Engineer: The target is an OmpR/PhoB-type domain-containing protein from Phytohabitans, possibly just one domain of it. The site is a largely helical surface bordered by strands and loops.

Target sequence: MLRWLDREVELTRLEHDFLHRLLDAPGQVLTYERLHLEVWGNQHLGRGSDIHSVVRRVRRKLAEVQAAATIHAVRGVGFRLTAA

Starting antibody Fv: VH: QVQLTESGPGLVAPSQSLSITCTVSGFSLTNYNVHWVRQPPGKGLEWLVVIYALGQIAYNSALKSRLSISKDNSKSQVFLKMNSLQTDDTAMYYCARRNAIDYWGQGTTLTVSS VL: DIELTQSPATLSVTPGDSVSLSCRASQSVSRILHWYQQKSHESPRLLIKYASTLESGIPSRFSGSGSGTDFTLSINSVETEDFGMYFCQQSYDAPFTFGGGTKLEIK

Analyst: Every structure and binding effect here is predicted by computation rather than measured. Numbering runs sequentially along each chain. Antibody residues carry VH or VL, and the others belong to the target.

Engineer: What does VH Y32K + VH Y52G + VL Y92W do?

Analyst: It is predicted to destabilize the complex greatly. Originally, VH Y32 hydrogen-bonds to target Q28, VH Y52 rests on target L23, and VL Y92 lies against target H16. The mutant cannot be placed reliably, and no single edit can be blamed.

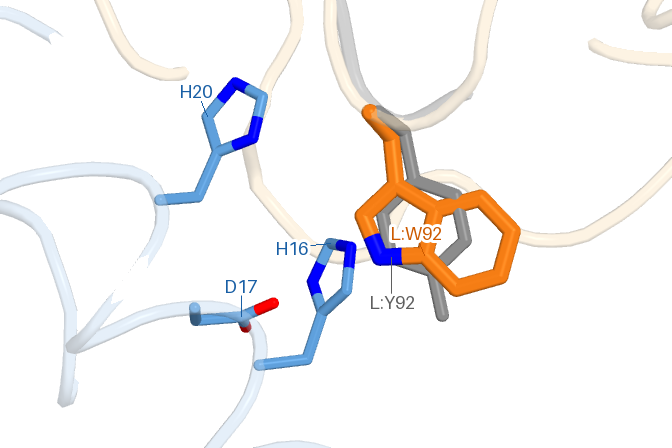
VL Y92W overlaid on the parent's pose near target H16, D17 and H20, with the old side chain gray, the new one orange and target residues blue. In every panel, a dashed line is a polar contact in that particular model; only those that persist from model to model count as bonds in the text.

Engineer: And VH Y52T alone?

Analyst: The predicted effect is strongly negative, with no dependable binding arrangement. Threonine may be too small to cover the hydrophobic target L23 or support its own loop as the ring does.

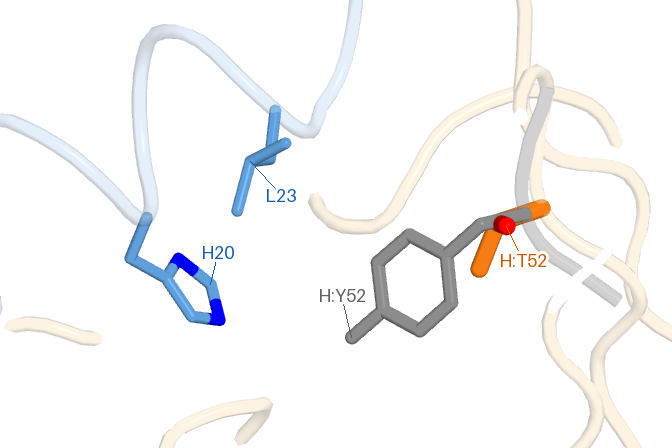
VH Y52T beside target H20 and L23.

Engineer: What about VH Y32L + VH L54V + VL R31K?

Analyst: That is predicted to be very harmful, and the mutant's position is uncertain. Leucine cannot supply the tyrosine's hydrogen bond to target Q28, valine shortens the side chain meeting target A83, and lysine replaces the arginine against target G41. Any of these could matter.

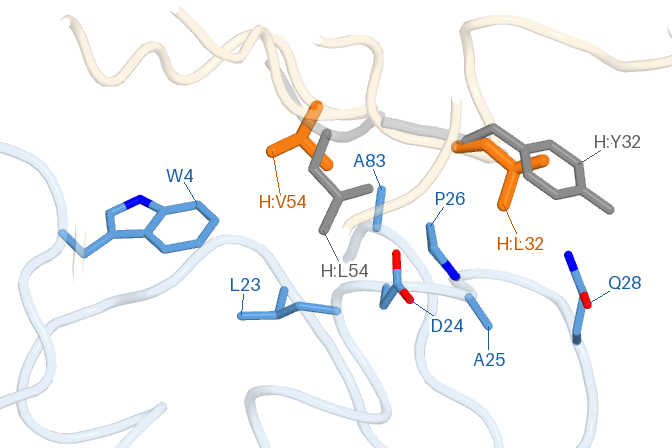
VH L54V and VH Y32L overlaid on the parent's pose near target L23, P26, Q28 and A83.

Engineer: How does VL T53S fare?

Analyst: It is predicted to stabilize the complex, and it enters the parent sequence. Threonine only grazes target L37 and E38, whereas serine settles against both and hydrogen-bonds to E38. Losing the methyl group may let the hydroxyl approach the carboxylate. Elsewhere, the backbone of VH A100 gains a hydrogen bond to target D24.

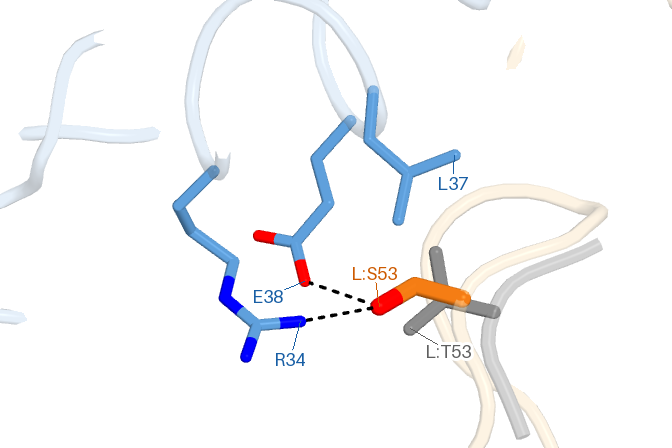
VL T53S with target R34, L37 and E38.

Engineer: What happens with VL S30D?

Analyst: The predicted effect is negative, so the serine stays. It hydrogen-bonds to target R13 and D17. Aspartate forms a salt bridge with R13 but also sits close to the negatively charged D17, and that repulsion plausibly outweighs the gain.

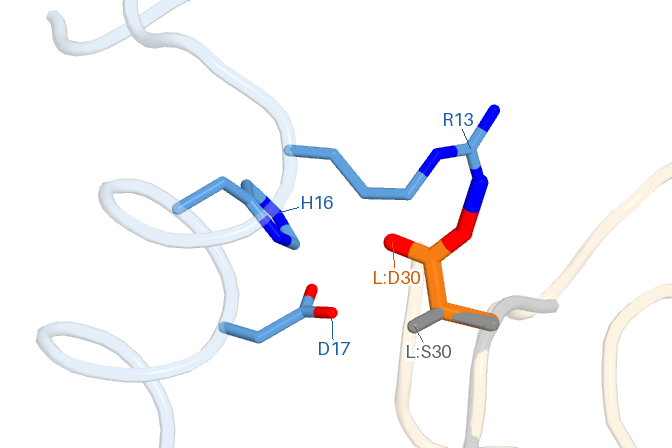
VL S30D beside target R13, H16 and D17.

Engineer: And VH A53R + VH L54I + VL Y50V?

Analyst: Together they are predicted to be very harmful, leaving no trustworthy placement. In the parent, VH A53 touches target P26 and VH L54 touches target A83. VL Y50 lies against target R21 and E38 and hydrogen-bonds to D24. Valine lacks that reach and hydroxyl, though its share of the loss is unknown.

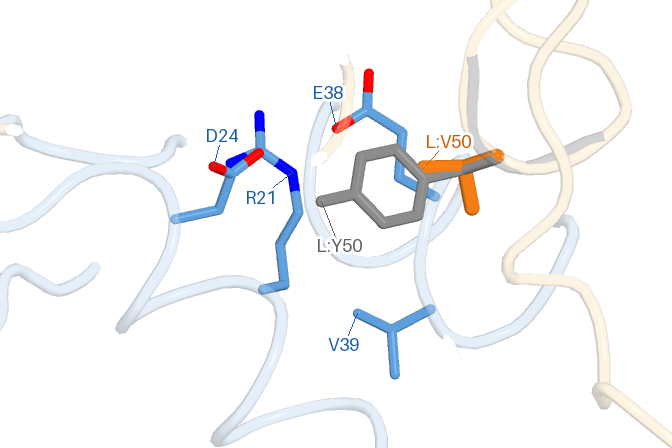
VL Y50V overlaid on the parent's pose near target R21, D24 and E38.

Engineer: What about VH V34I + VL S53T?

Analyst: The pair is predicted to destabilize the complex. The restored threonine touches target L37 and E38 but loses the hydrogen bond to E38, consistent with the earlier preference for serine. VH position 34 has no persistent target contact either way, although an indirect effect is possible.

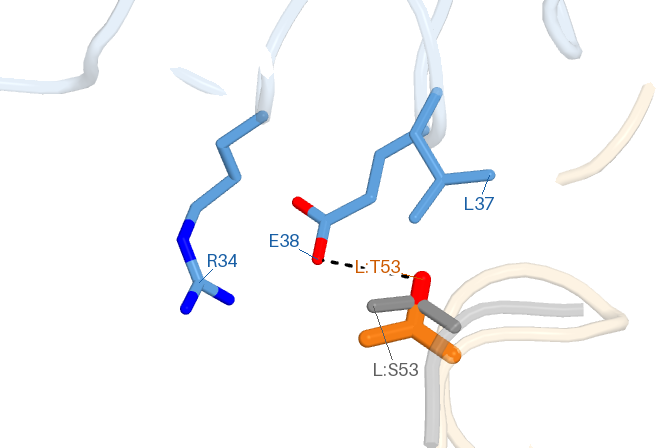
VL S53T with target R34, L37 and E38.

Engineer: How about VH Q56V + VL S30F?

Analyst: The predicted effect is strongly negative, and the mutant's contacts are unresolved. VH Q56 normally leans on target W4, while VL S30 hydrogen-bonds to target R13 and D17. Phenylalanine cannot make those bonds and may crowd that charged patch.

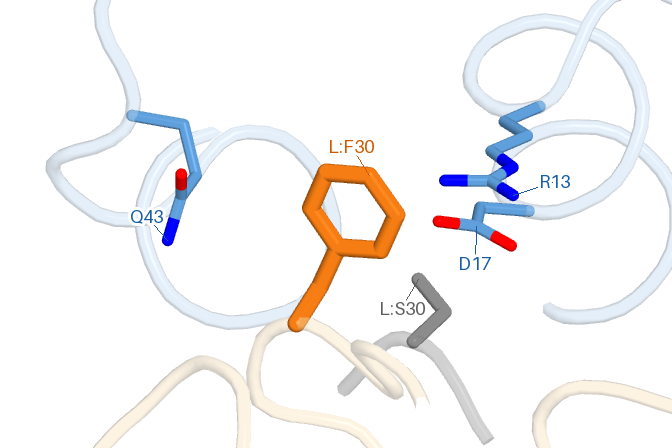
VL S30F near target R13, D17 and Q43.

Engineer: And VL S30M + VL Y50E?

Analyst: This mutant is predicted to be very harmful and has no reliable placement. Methionine removes the hydroxyl facing target R13 and D17. Glutamate would put negative charge near target D24 and E38, which may repel it.

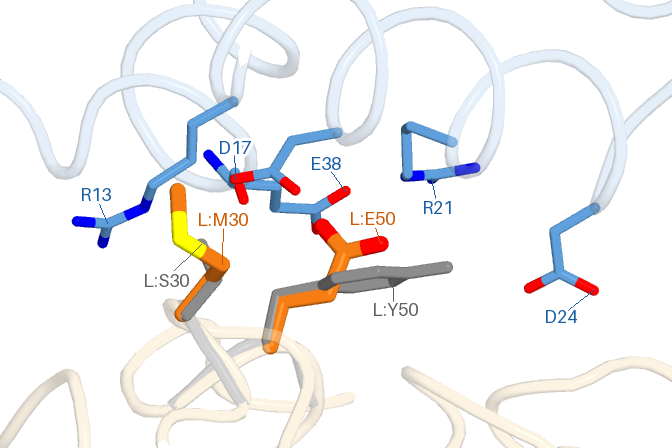
VL Y50E and VL S30M overlaid on the parent's pose near target R13, D17, R21, D24 and E38.

Engineer: What does VH L54Y + VL I32H do?

Analyst: It is predicted to destabilize the complex. The tyrosine extends beyond target A83 to L23, P26 and T82, and hydrogen-bonds to the A83 backbone. The histidine gains a hydrogen bond to target D17 but gives up isoleucine's contact with H20, and VH Q56 leaves target W4. Those losses may outweigh the new bonds.

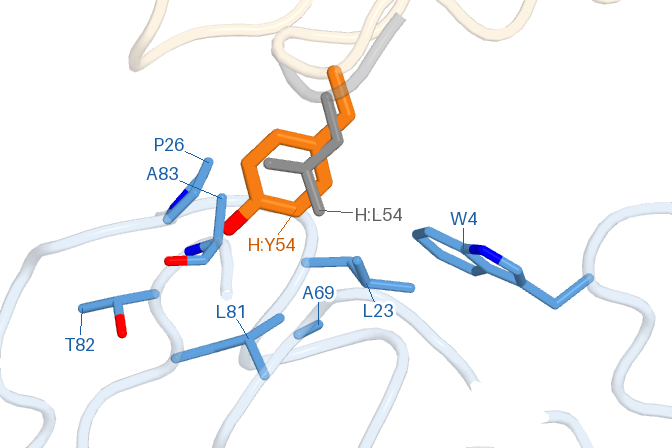
VH L54Y among target W4, L23, P26, T82 and A83.

Engineer: What about VH Y52W + VH L54F?

Analyst: The predicted effect is positive, and both edits join the parent sequence. VH Y52 has no steady contact by this stage, but tryptophan reaches target L23. Phenylalanine keeps leucine's contact with target A83 and adds L23, P26 and L81. Larger rings appear to cover this hydrophobic patch better, though neither edit can take sole credit.

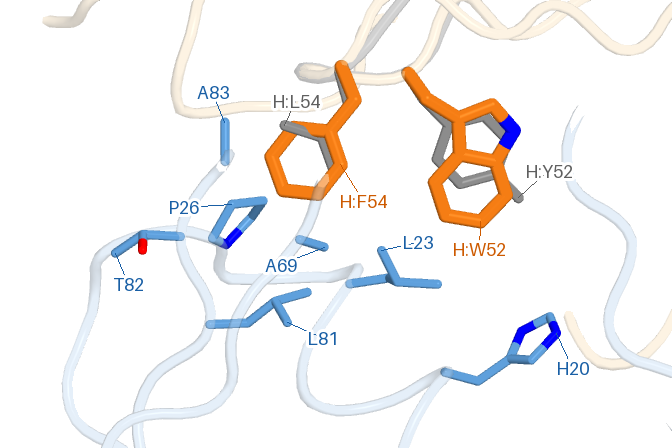
VH L54F and VH Y52W with target L23, P26, L81 and A83.

Engineer: How does VH Y32S + VL Y50I fare?

Analyst: It is predicted to destabilize the complex severely, with no clear binding arrangement. Serine is probably too short to bond with target Q28, and isoleucine has no hydroxyl to offer target D24.

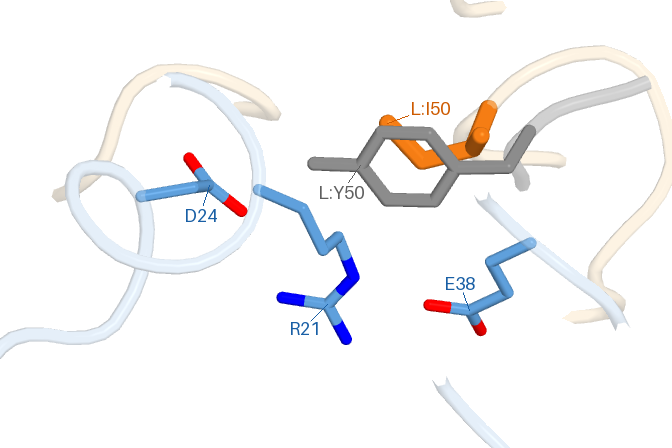
VL Y50I beside target R21, D24 and E38.

Engineer: And VL R31S alone?

Analyst: That edit is predicted to be very harmful. Arginine rests against target G41, while serine merely brushes target D17. Reaching the G41 loop may require a long side chain, although that contact hardly explains so large an effect.

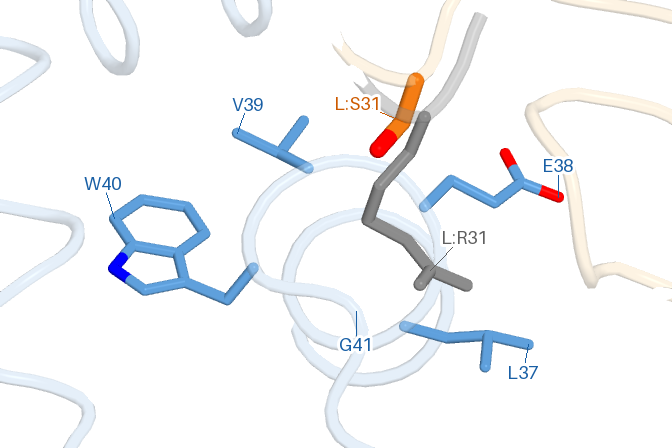
VL R31S near target L37 through G41.

Engineer: What happens with VH Y32F + VH Q56F + VL Y92S?

Analyst: The predicted effect is negative. VH F56 preserves the contact with target W4, but VH F32 loses the hydrogen bond to target Q28. VL S92 only skims target R13 and H16, where tyrosine sat against H16. Losing either tyrosine could be responsible.

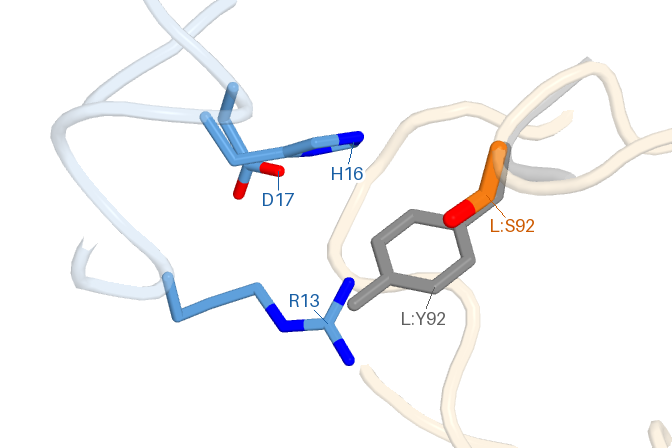
VL Y92S with target R13, H16 and D17.

Engineer: How about VH Y32W + VH F54A?

Analyst: They are predicted to destabilize the complex greatly, and the mutant's placement is doubtful. Tryptophan may not reproduce the bond to target Q28, and alanine would leave much of the patch around target L23 and L81 uncovered.

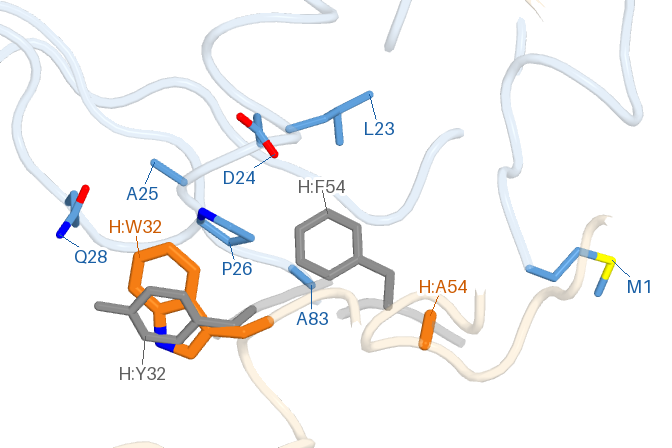
VH F54A and VH Y32W near target L23, P26, Q28 and A83.

Engineer: What does VL I32L + VL A51V + VL P95R do?

Analyst: It is predicted to be helpful, so all three enter the parent sequence. Leucine meets target D17 and H20 just as isoleucine does, and the other two positions make no lasting target contact before or after. The VL Y92 backbone regains a hydrogen bond to target H16. The loops may shift subtly, but the contacts do not reveal which edit helps.

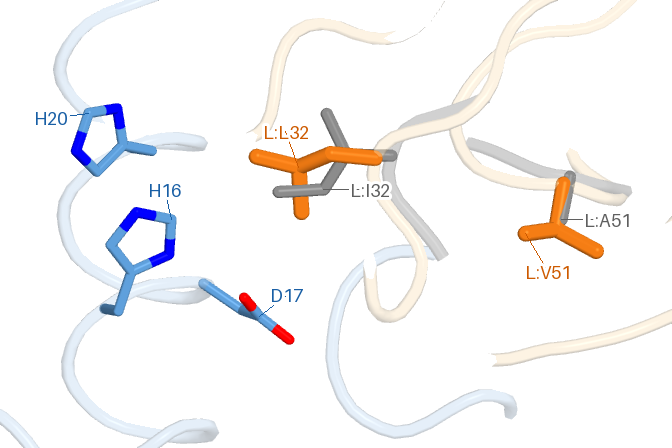
VL I32L and VL A51V with target H16, D17 and H20.

Engineer: And VH Y32F + VL S30E + VL Y50I?

Analyst: The predicted effect is strongly negative, with no credible placement. The mutant removes the hydroxyls facing target Q28 and D24, and replaces serine's hydrogen bond to target D17 with a potentially repulsive negative charge.

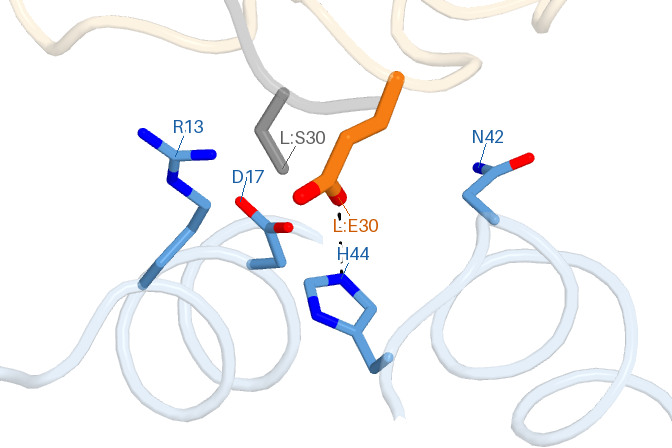
VL S30E near target R13, D17, N42 and H44.

Engineer: Which design comes out best overall?

Analyst: The one carrying VH Y52W + VH L54F + VL I32L + VL A51V + VL T53S + VL P95R. It is predicted to form a far more stable complex than the starting design, and its interface is modelled with confidence.

Final sequences: VH: QVQLTESGPGLVAPSQSLSITCTVSGFSLTNYNVHWVRQPPGKGLEWLVVIWAFGQIAYNSALKSRLSISKDNSKSQVFLKMNSLQTDDTAMYYCARRNAIDYWGQGTTLTVSS VL: DIELTQSPATLSVTPGDSVSLSCRASQSVSRLLHWYQQKSHESPRLLIKYVSSLESGIPSRFSGSGSGTDFTLSINSVETEDFGMYFCQQSYDARFTFGGGTKLEIK

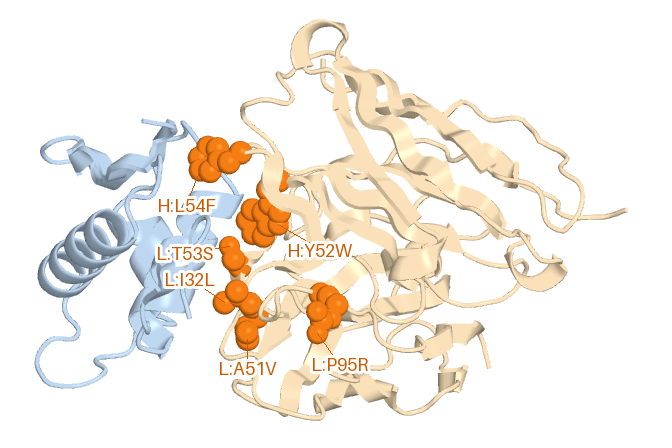
The whole final complex, with the target pale blue, the antibody pale orange and side chains that differ from the start as orange spheres.

Engineer: What does this target want from a binder?

Analyst: The predictions favor large aromatic side chains, VH W52 and VH F54, over the hydrophobic patch around target L23, L81 and A83. Target D24 is held by a salt bridge from VH R98 and hydrogen bonds from VL Y50 and the backbones of VH N99 and VH A100, although no edit probes that VH loop.

Around this center, they favor small hydroxyl side chains at VL 30 and VL 53, facing target D17 and E38, and tyrosines at VH 32 and VL 92, facing target Q28 and H16. They also favor an aliphatic residue at VL 32 against target H20, and the long VL R31 reaching target G41.

They disfavor shrinking VH 52 or VL 31 and placing an acid at VL 30. Every mutant that replaces VH Y32 or VL Y50, or shrinks VH 54, is also predicted to be harmful, though those edits always come with others.